User: The target is a hemerythrin domain-containing protein from Gammaproteobacteria, and the binder is a 65-residue minibinder.

Target: MTSIPDYMTSKHRECDDYFTEAESAVAKDNWSEAETKWQLFSDEFAQHLSQEEETLFPQFEQATGMTAGPTQVMRMEHQQMRALVQDMNNALEKKLKDEYLGLSETLMVMMQQHNMKEEMMLYPMMAQHLTNGEQLISSFEAS

Starting binder: MTEEELYLIVAKVRDLMGFPVEVSDDFIVGAVQRYVKNEGYDRLHGLLTPEEREIVKKMIREGRQ

The predicted pose of the binder on its target:
Amino acid sequence: MTSIPDYMTSKHRECDDYFTEAESAVAKDNWSEAETKWQLFSDEFAQHLSQEEETLFPQFEQATGMTAGPTQVMRMEHQQMRALVQDMNNALEKKLKDEYLGLSETLMVMMQQHNMKEEMMLYPMMAQHLTNGEQLISSFEAS
Amino acid sequence: MTEEELYLIVAKVRDLMGFPVEVSDDFIVGAVQRYVKNEGYDRLHGLLTPEEREIVKKMIREGRQ
């Protein structure tokens, strides 16, 4: 049975790997590989945010009563990151290398800080407060 | 380390996370110590001032005792 911290942290690492590969491909003007890796990143990232927003955050809020606390901060940061992903998607479609790479630097820092806060604080709290956490993760894996 | 130094780090984390008072100081300190032990200081660099980074180093040293 996989825990909330183990599963969700591994998804952060999978997203990071795809992101890095897409950035490297753009830097080398390999637009075919960039499109492939960016699509893998975008799909994994969207699924990851949906799992948090649709399942983990609501259950954490219900279990703890913290509705205007850490999950609200995370949701706000999700919105900021989604906006960057959309801008990067547009830059990739137009093969705007310098624009994509500049946005990539911004999103990388934002993701690293966002992911650190979840990994350090929020995921352990979820494991502590959600007794059904491994069952929730099992449902993510079956999808 | 001093109570003021501990307060500074705990307050920083509460602000970053939006934590209410119900999240205990002990949980926050323990979580920071575990994270740095597992992941190192590098990911904290962009969130902490030089002064705050020094306090975290003290937390890690004292937590090993």

What is the site like?

Reply: It is mostly helical and rich in methionine, with target M66, M116, M120, M121 and M125 alongside polar R13, Q112, Q113 and E119. Every structure and outcome here is a computed prediction, not a lab measurement.

User: Call the best design so far the parent. How would Y35I change its engagement with the target?

Reply: It sharply weakens predicted engagement. In the binder's second helix, Y35 rests against target M116, E119 and M120, whereas the mutant cannot be placed reliably. Isoleucine probably lacks the ring's reach.

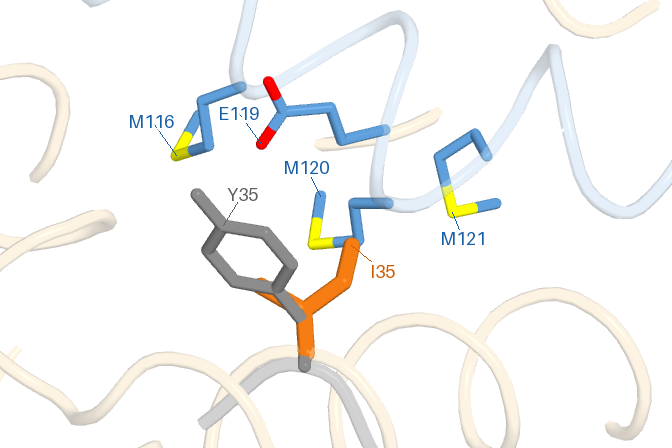
Y35I overlaid on the parent's pose near target M116, E119 and M120, with the old side chain gray, the new one orange and target residues blue. Throughout, dashed lines are the polar contacts of just the one model drawn; only those that persist from model to model count as bonds in the text.

User: If the parent acquires Y35F and L47D, which way does binding move?

Reply: Steeply downward, in the prediction, with no trustworthy pose. Binder position 35 loses its hydroxyl, while third-helix L47, which lies against target Q113 and M116, becomes charged. Burying a charge is usually costly, but either edit could be responsible.

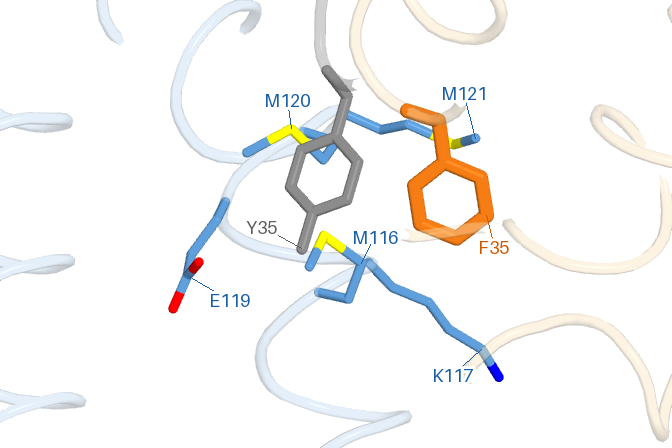
Y35F beside target M116, E119 and M120.

User: Can the L48F mutant out-bind the parent?

Reply: Yes, by a wide predicted margin. The binder's loop residue L48 has no consistent contact, but F48 reaches target M116, whose flexible, sulfur-containing side chain probably suits an aromatic ring. This mutant becomes the parent.

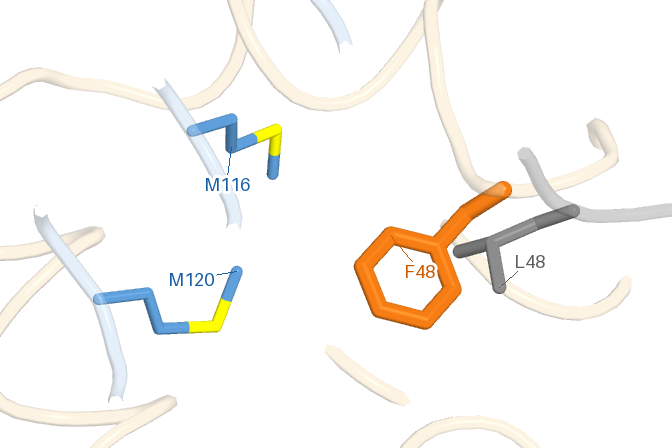
L48F beside target M116 and M120.

User: Rate F27H with L44M as a modification.

Reply: Harmful, by prediction. The binder's second-helix F27 and third-helix L44 lean on target M125 and M116 respectively, and their replacements only graze the surface. Looser nonpolar packing may outweigh gains elsewhere, including a hydrogen bond from binder Y35 to target E119.

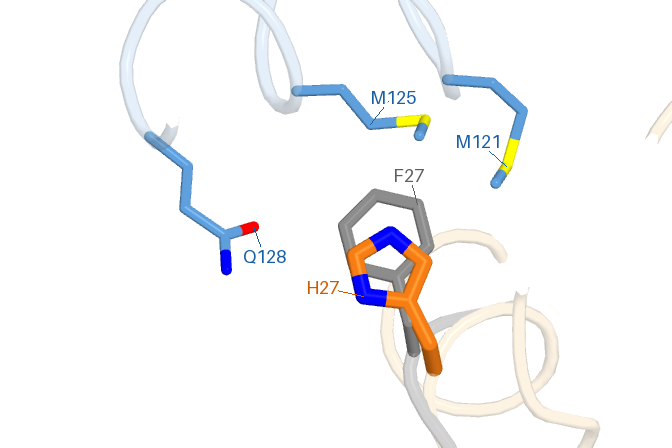
F27H beside target M121, M125 and Q128.

User: Is M17Q with L47Q a downgrade?

Reply: Yes, a predicted downgrade. The binder's first-helix M17 covers target K117 and M121; Q17 hydrogen-bonds to the K117 backbone but leaves M121. Binder Q47 hydrogen-bonds to target Q113 but drops leucine's contact with K117. The new bonds may not repay the lost packing and the cost of stripping water from glutamine.

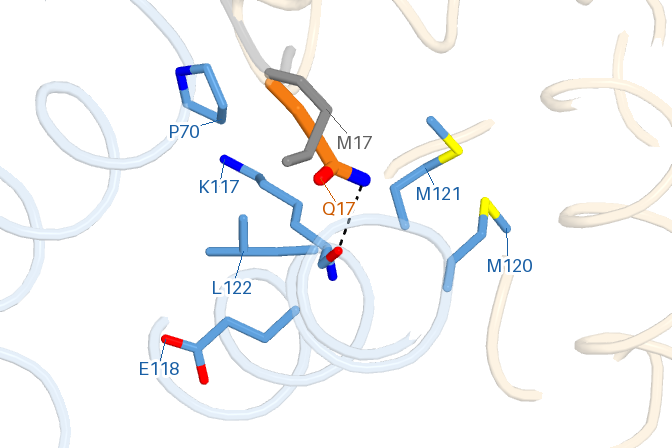
M17Q beside target P70, K117 and M121.

User: How would M17L with F19L change engagement?

Reply: It strengthens modelled engagement. Binder L17 keeps target K117 and M121 and adds P70, while loop residue L19 keeps target P70 and M125 but gives up M121. Binder F27 also spreads onto target M121, P124 and Q128. The leucines seem to fit this nonpolar patch better, though neither can be credited alone. Both carry forward.

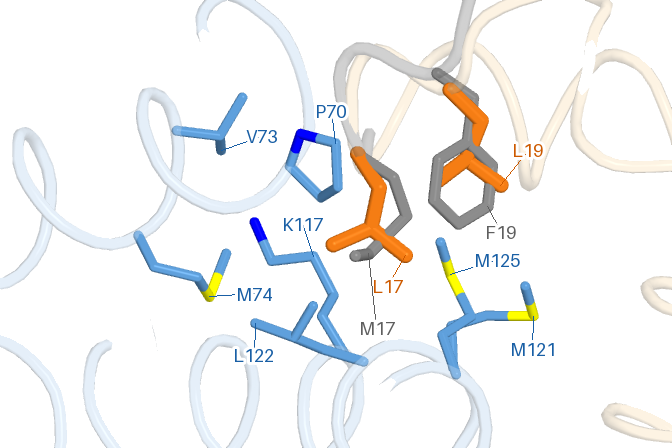
M17L and F19L beside target P70, K117, M121 and M125.

User: Where does binding go if the parent takes V32Y?

Reply: It is expected to fall a long way. Both residues, on the binder's second helix, contact target M120. Binder F48 loses target M116, while binder Y35 gains a hydrogen bond to target E119. Tyrosine may be too bulky here, but the contacts don't explain so large a drop.

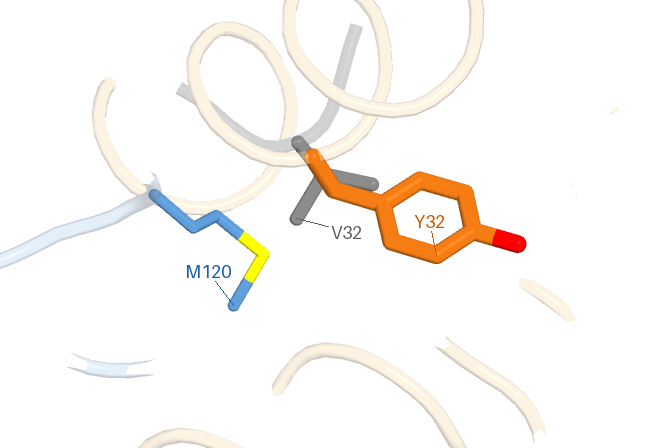
V32Y beside target M120.

User: Can the G46L mutant out-bind the parent?

Reply: Yes, it is predicted to. In the binder's third helix, G46 offers only a backbone hydrogen bond to target Q113. Leucine keeps it and settles against target Q112, Q113 and M116. That added surface apparently outweighs binder I28 and F48 easing off target M121 and M116, respectively. G46L joins the parent.

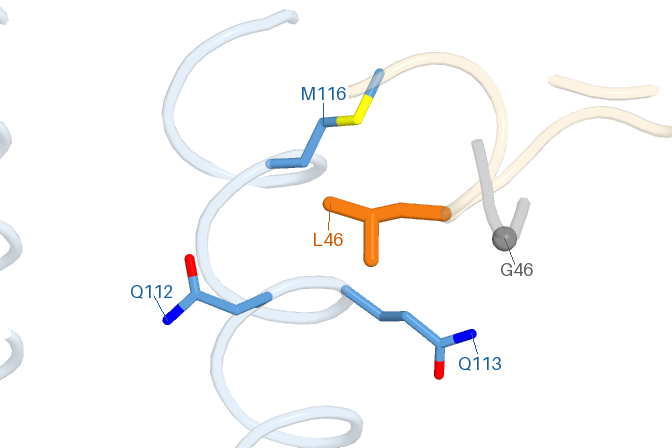
G46L beside target Q112, Q113 and M116.

User: How does F27L rate?

Reply: Neutral, as modelled, so F27 stays. The binder's ring spans target M121, P124, M125 and Q128, whereas leucine only brushes that patch. The contacts don't explain why this costs so little.

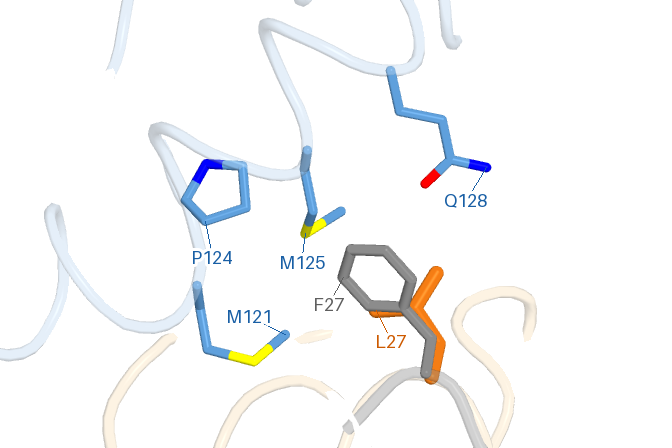
F27L beside target M121, P124, M125 and Q128.

User: Should R43D count as a downgrade?

Reply: No, the prediction is a lateral move, and R43 stays. This third-helix binder arginine hydrogen-bonds to target Q112 but sits near target R13, another positive charge. Aspartate loses both interactions and skims target M116, and the salt bridge from binder E39 to target R13 disappears. Relieved repulsion may offset the lost bonds.

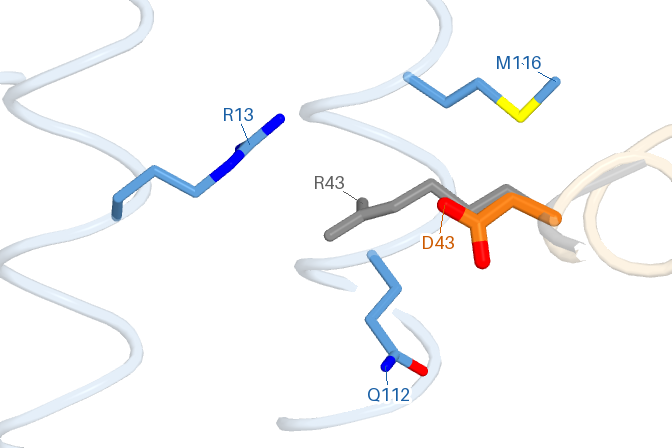
R43D beside target R13, Q112 and M116.

User: What does G18L do to engagement?

Reply: It leaves predicted engagement about unchanged. The binder's loop glycine hardly meets target G69, P70 and V73. Leucine sits against G69 and V73, but this patch may be too peripheral to matter. The edit is not kept.

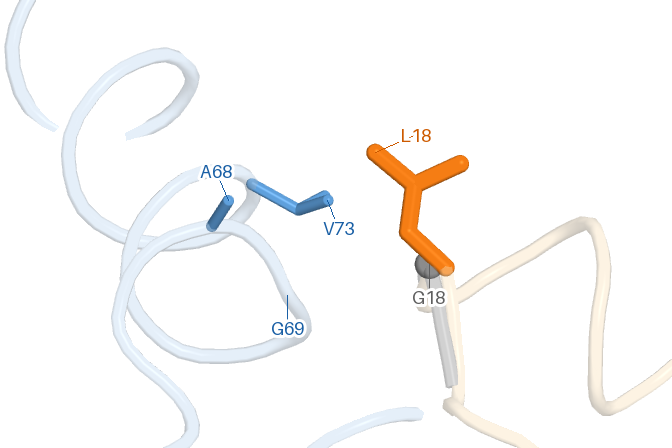
G18L beside target A68, G69 and V73.

User: With I28P and V32E, which way does binding move?

Reply: Far downward, in the prediction. The binder's I28 and V32 lightly touch target M121 and M120 respectively, and the mutant finds no dependable placement. Proline may disrupt the second helix, and glutamate brings charge toward methionine, but their effects cannot be separated.

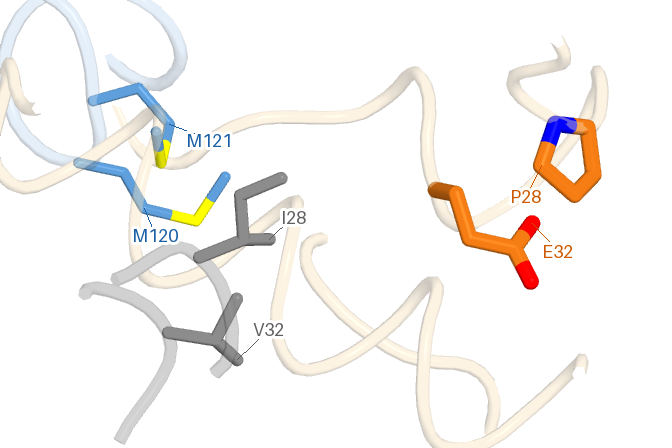
I28P and V32E overlaid on the parent's pose near target M120 and M121.

User: Can the F27I mutant beat the parent?

Reply: No, it is a predicted tie, so F27 remains. Isoleucine keeps none of the ring's steady contacts around target M121 and M125. Together with F27L, this suggests that the ring is dispensable in this parent.

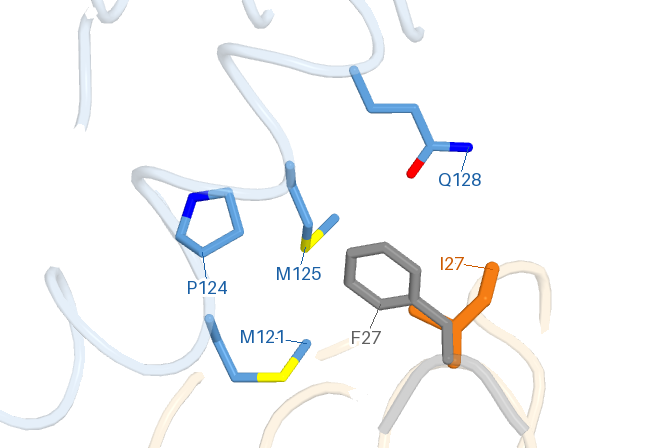
F27I beside target M121, P124, M125 and Q128.

User: Rate R43Y with L44Y.

Reply: Harmful to predicted binding. Binder Y43 trades arginine's hydrogen bond for packing against target Q112 and M116, while Y44, like the leucine, only grazes M116. Binder L46 stops packing against target Q113, though other contacts appear. The two rings may crowd the third helix.

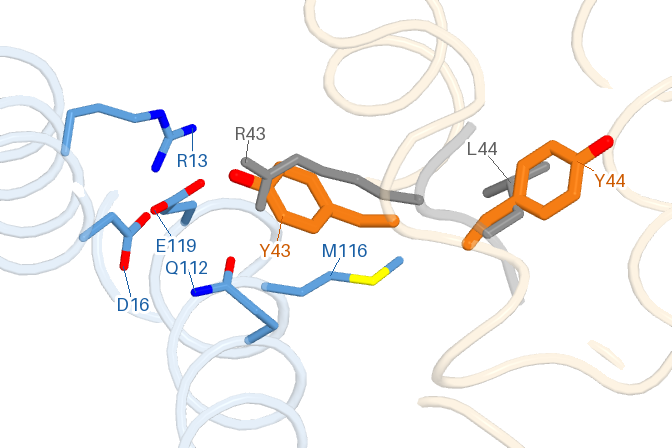
R43Y and L44Y beside target R13, Q112, M116 and E119.

User: Is F48V a step down?

Reply: Yes, a computed downgrade. Binder F48 only skims target M116 in this parent, but valine has no lasting contact, and binder L46 loses its packing against target Q113. As the original leucine also fares worse, the larger ring may help support neighboring binder residues.

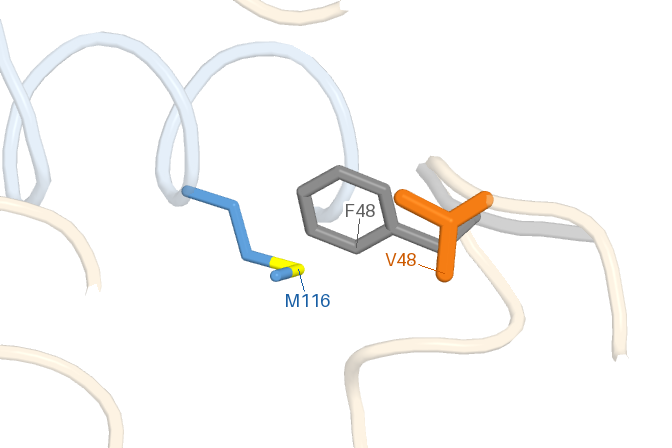
F48V beside target M116.

User: How would R43H change engagement?

Reply: Predicted engagement stays about level, and the parent stands. Histidine brushes target M116, giving up both the bond to target Q112 and the like-charge pairing with target R13. As with aspartate, these changes may cancel.

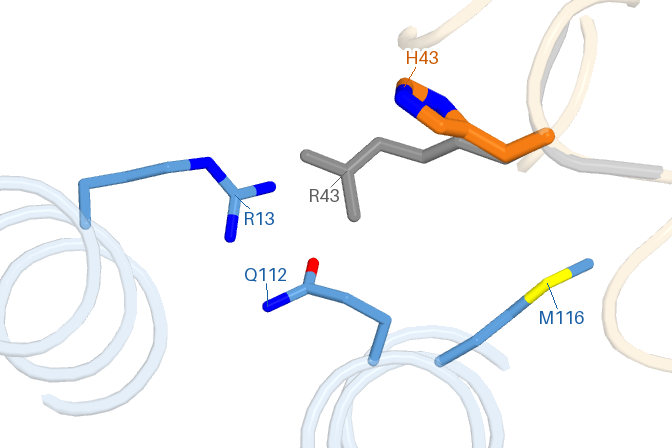
R43H beside target R13, Q112 and M116.

User: Which design is best overall?

Reply: The one carrying M17L, F19L, G46L and L48F. Its interface is confidently modelled, and it is predicted to bind far better than the start.

Final binder: MTEEELYLIVAKVRDLLGLPVEVSDDFIVGAVQRYVKNEGYDRLHLLFTPEEREIVKKMIREGRQ

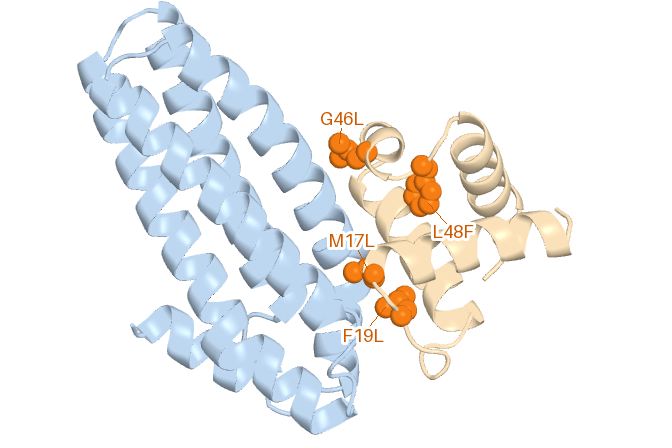
The whole final complex, with the target pale blue, the binder pale orange and side chains that differ from the start as orange spheres.

User: What does this target want from a binder?

Reply: The predictions favor nonpolar cover for its methionines. That means binder leucines at 17 and 19 around target P70, M121 and M125, and binder Y35 across target M116, E119 and M120. They also favor binder leucines at 46 and 47 against target Q113 and M116, with phenylalanine at 48.

On the binder, position 27 accepts phenylalanine, leucine or isoleucine, 43 accepts arginine, aspartate or histidine, and leucine at 18 brings no clear benefit. The predictions disfavor isoleucine at 35, tyrosine at 32 and smaller side chains at 48. On the weaker evidence of paired edits, they also disfavor polar or charged residues at 17, 27, 32 and 47, proline at 28, and tyrosines at both 43 and 44.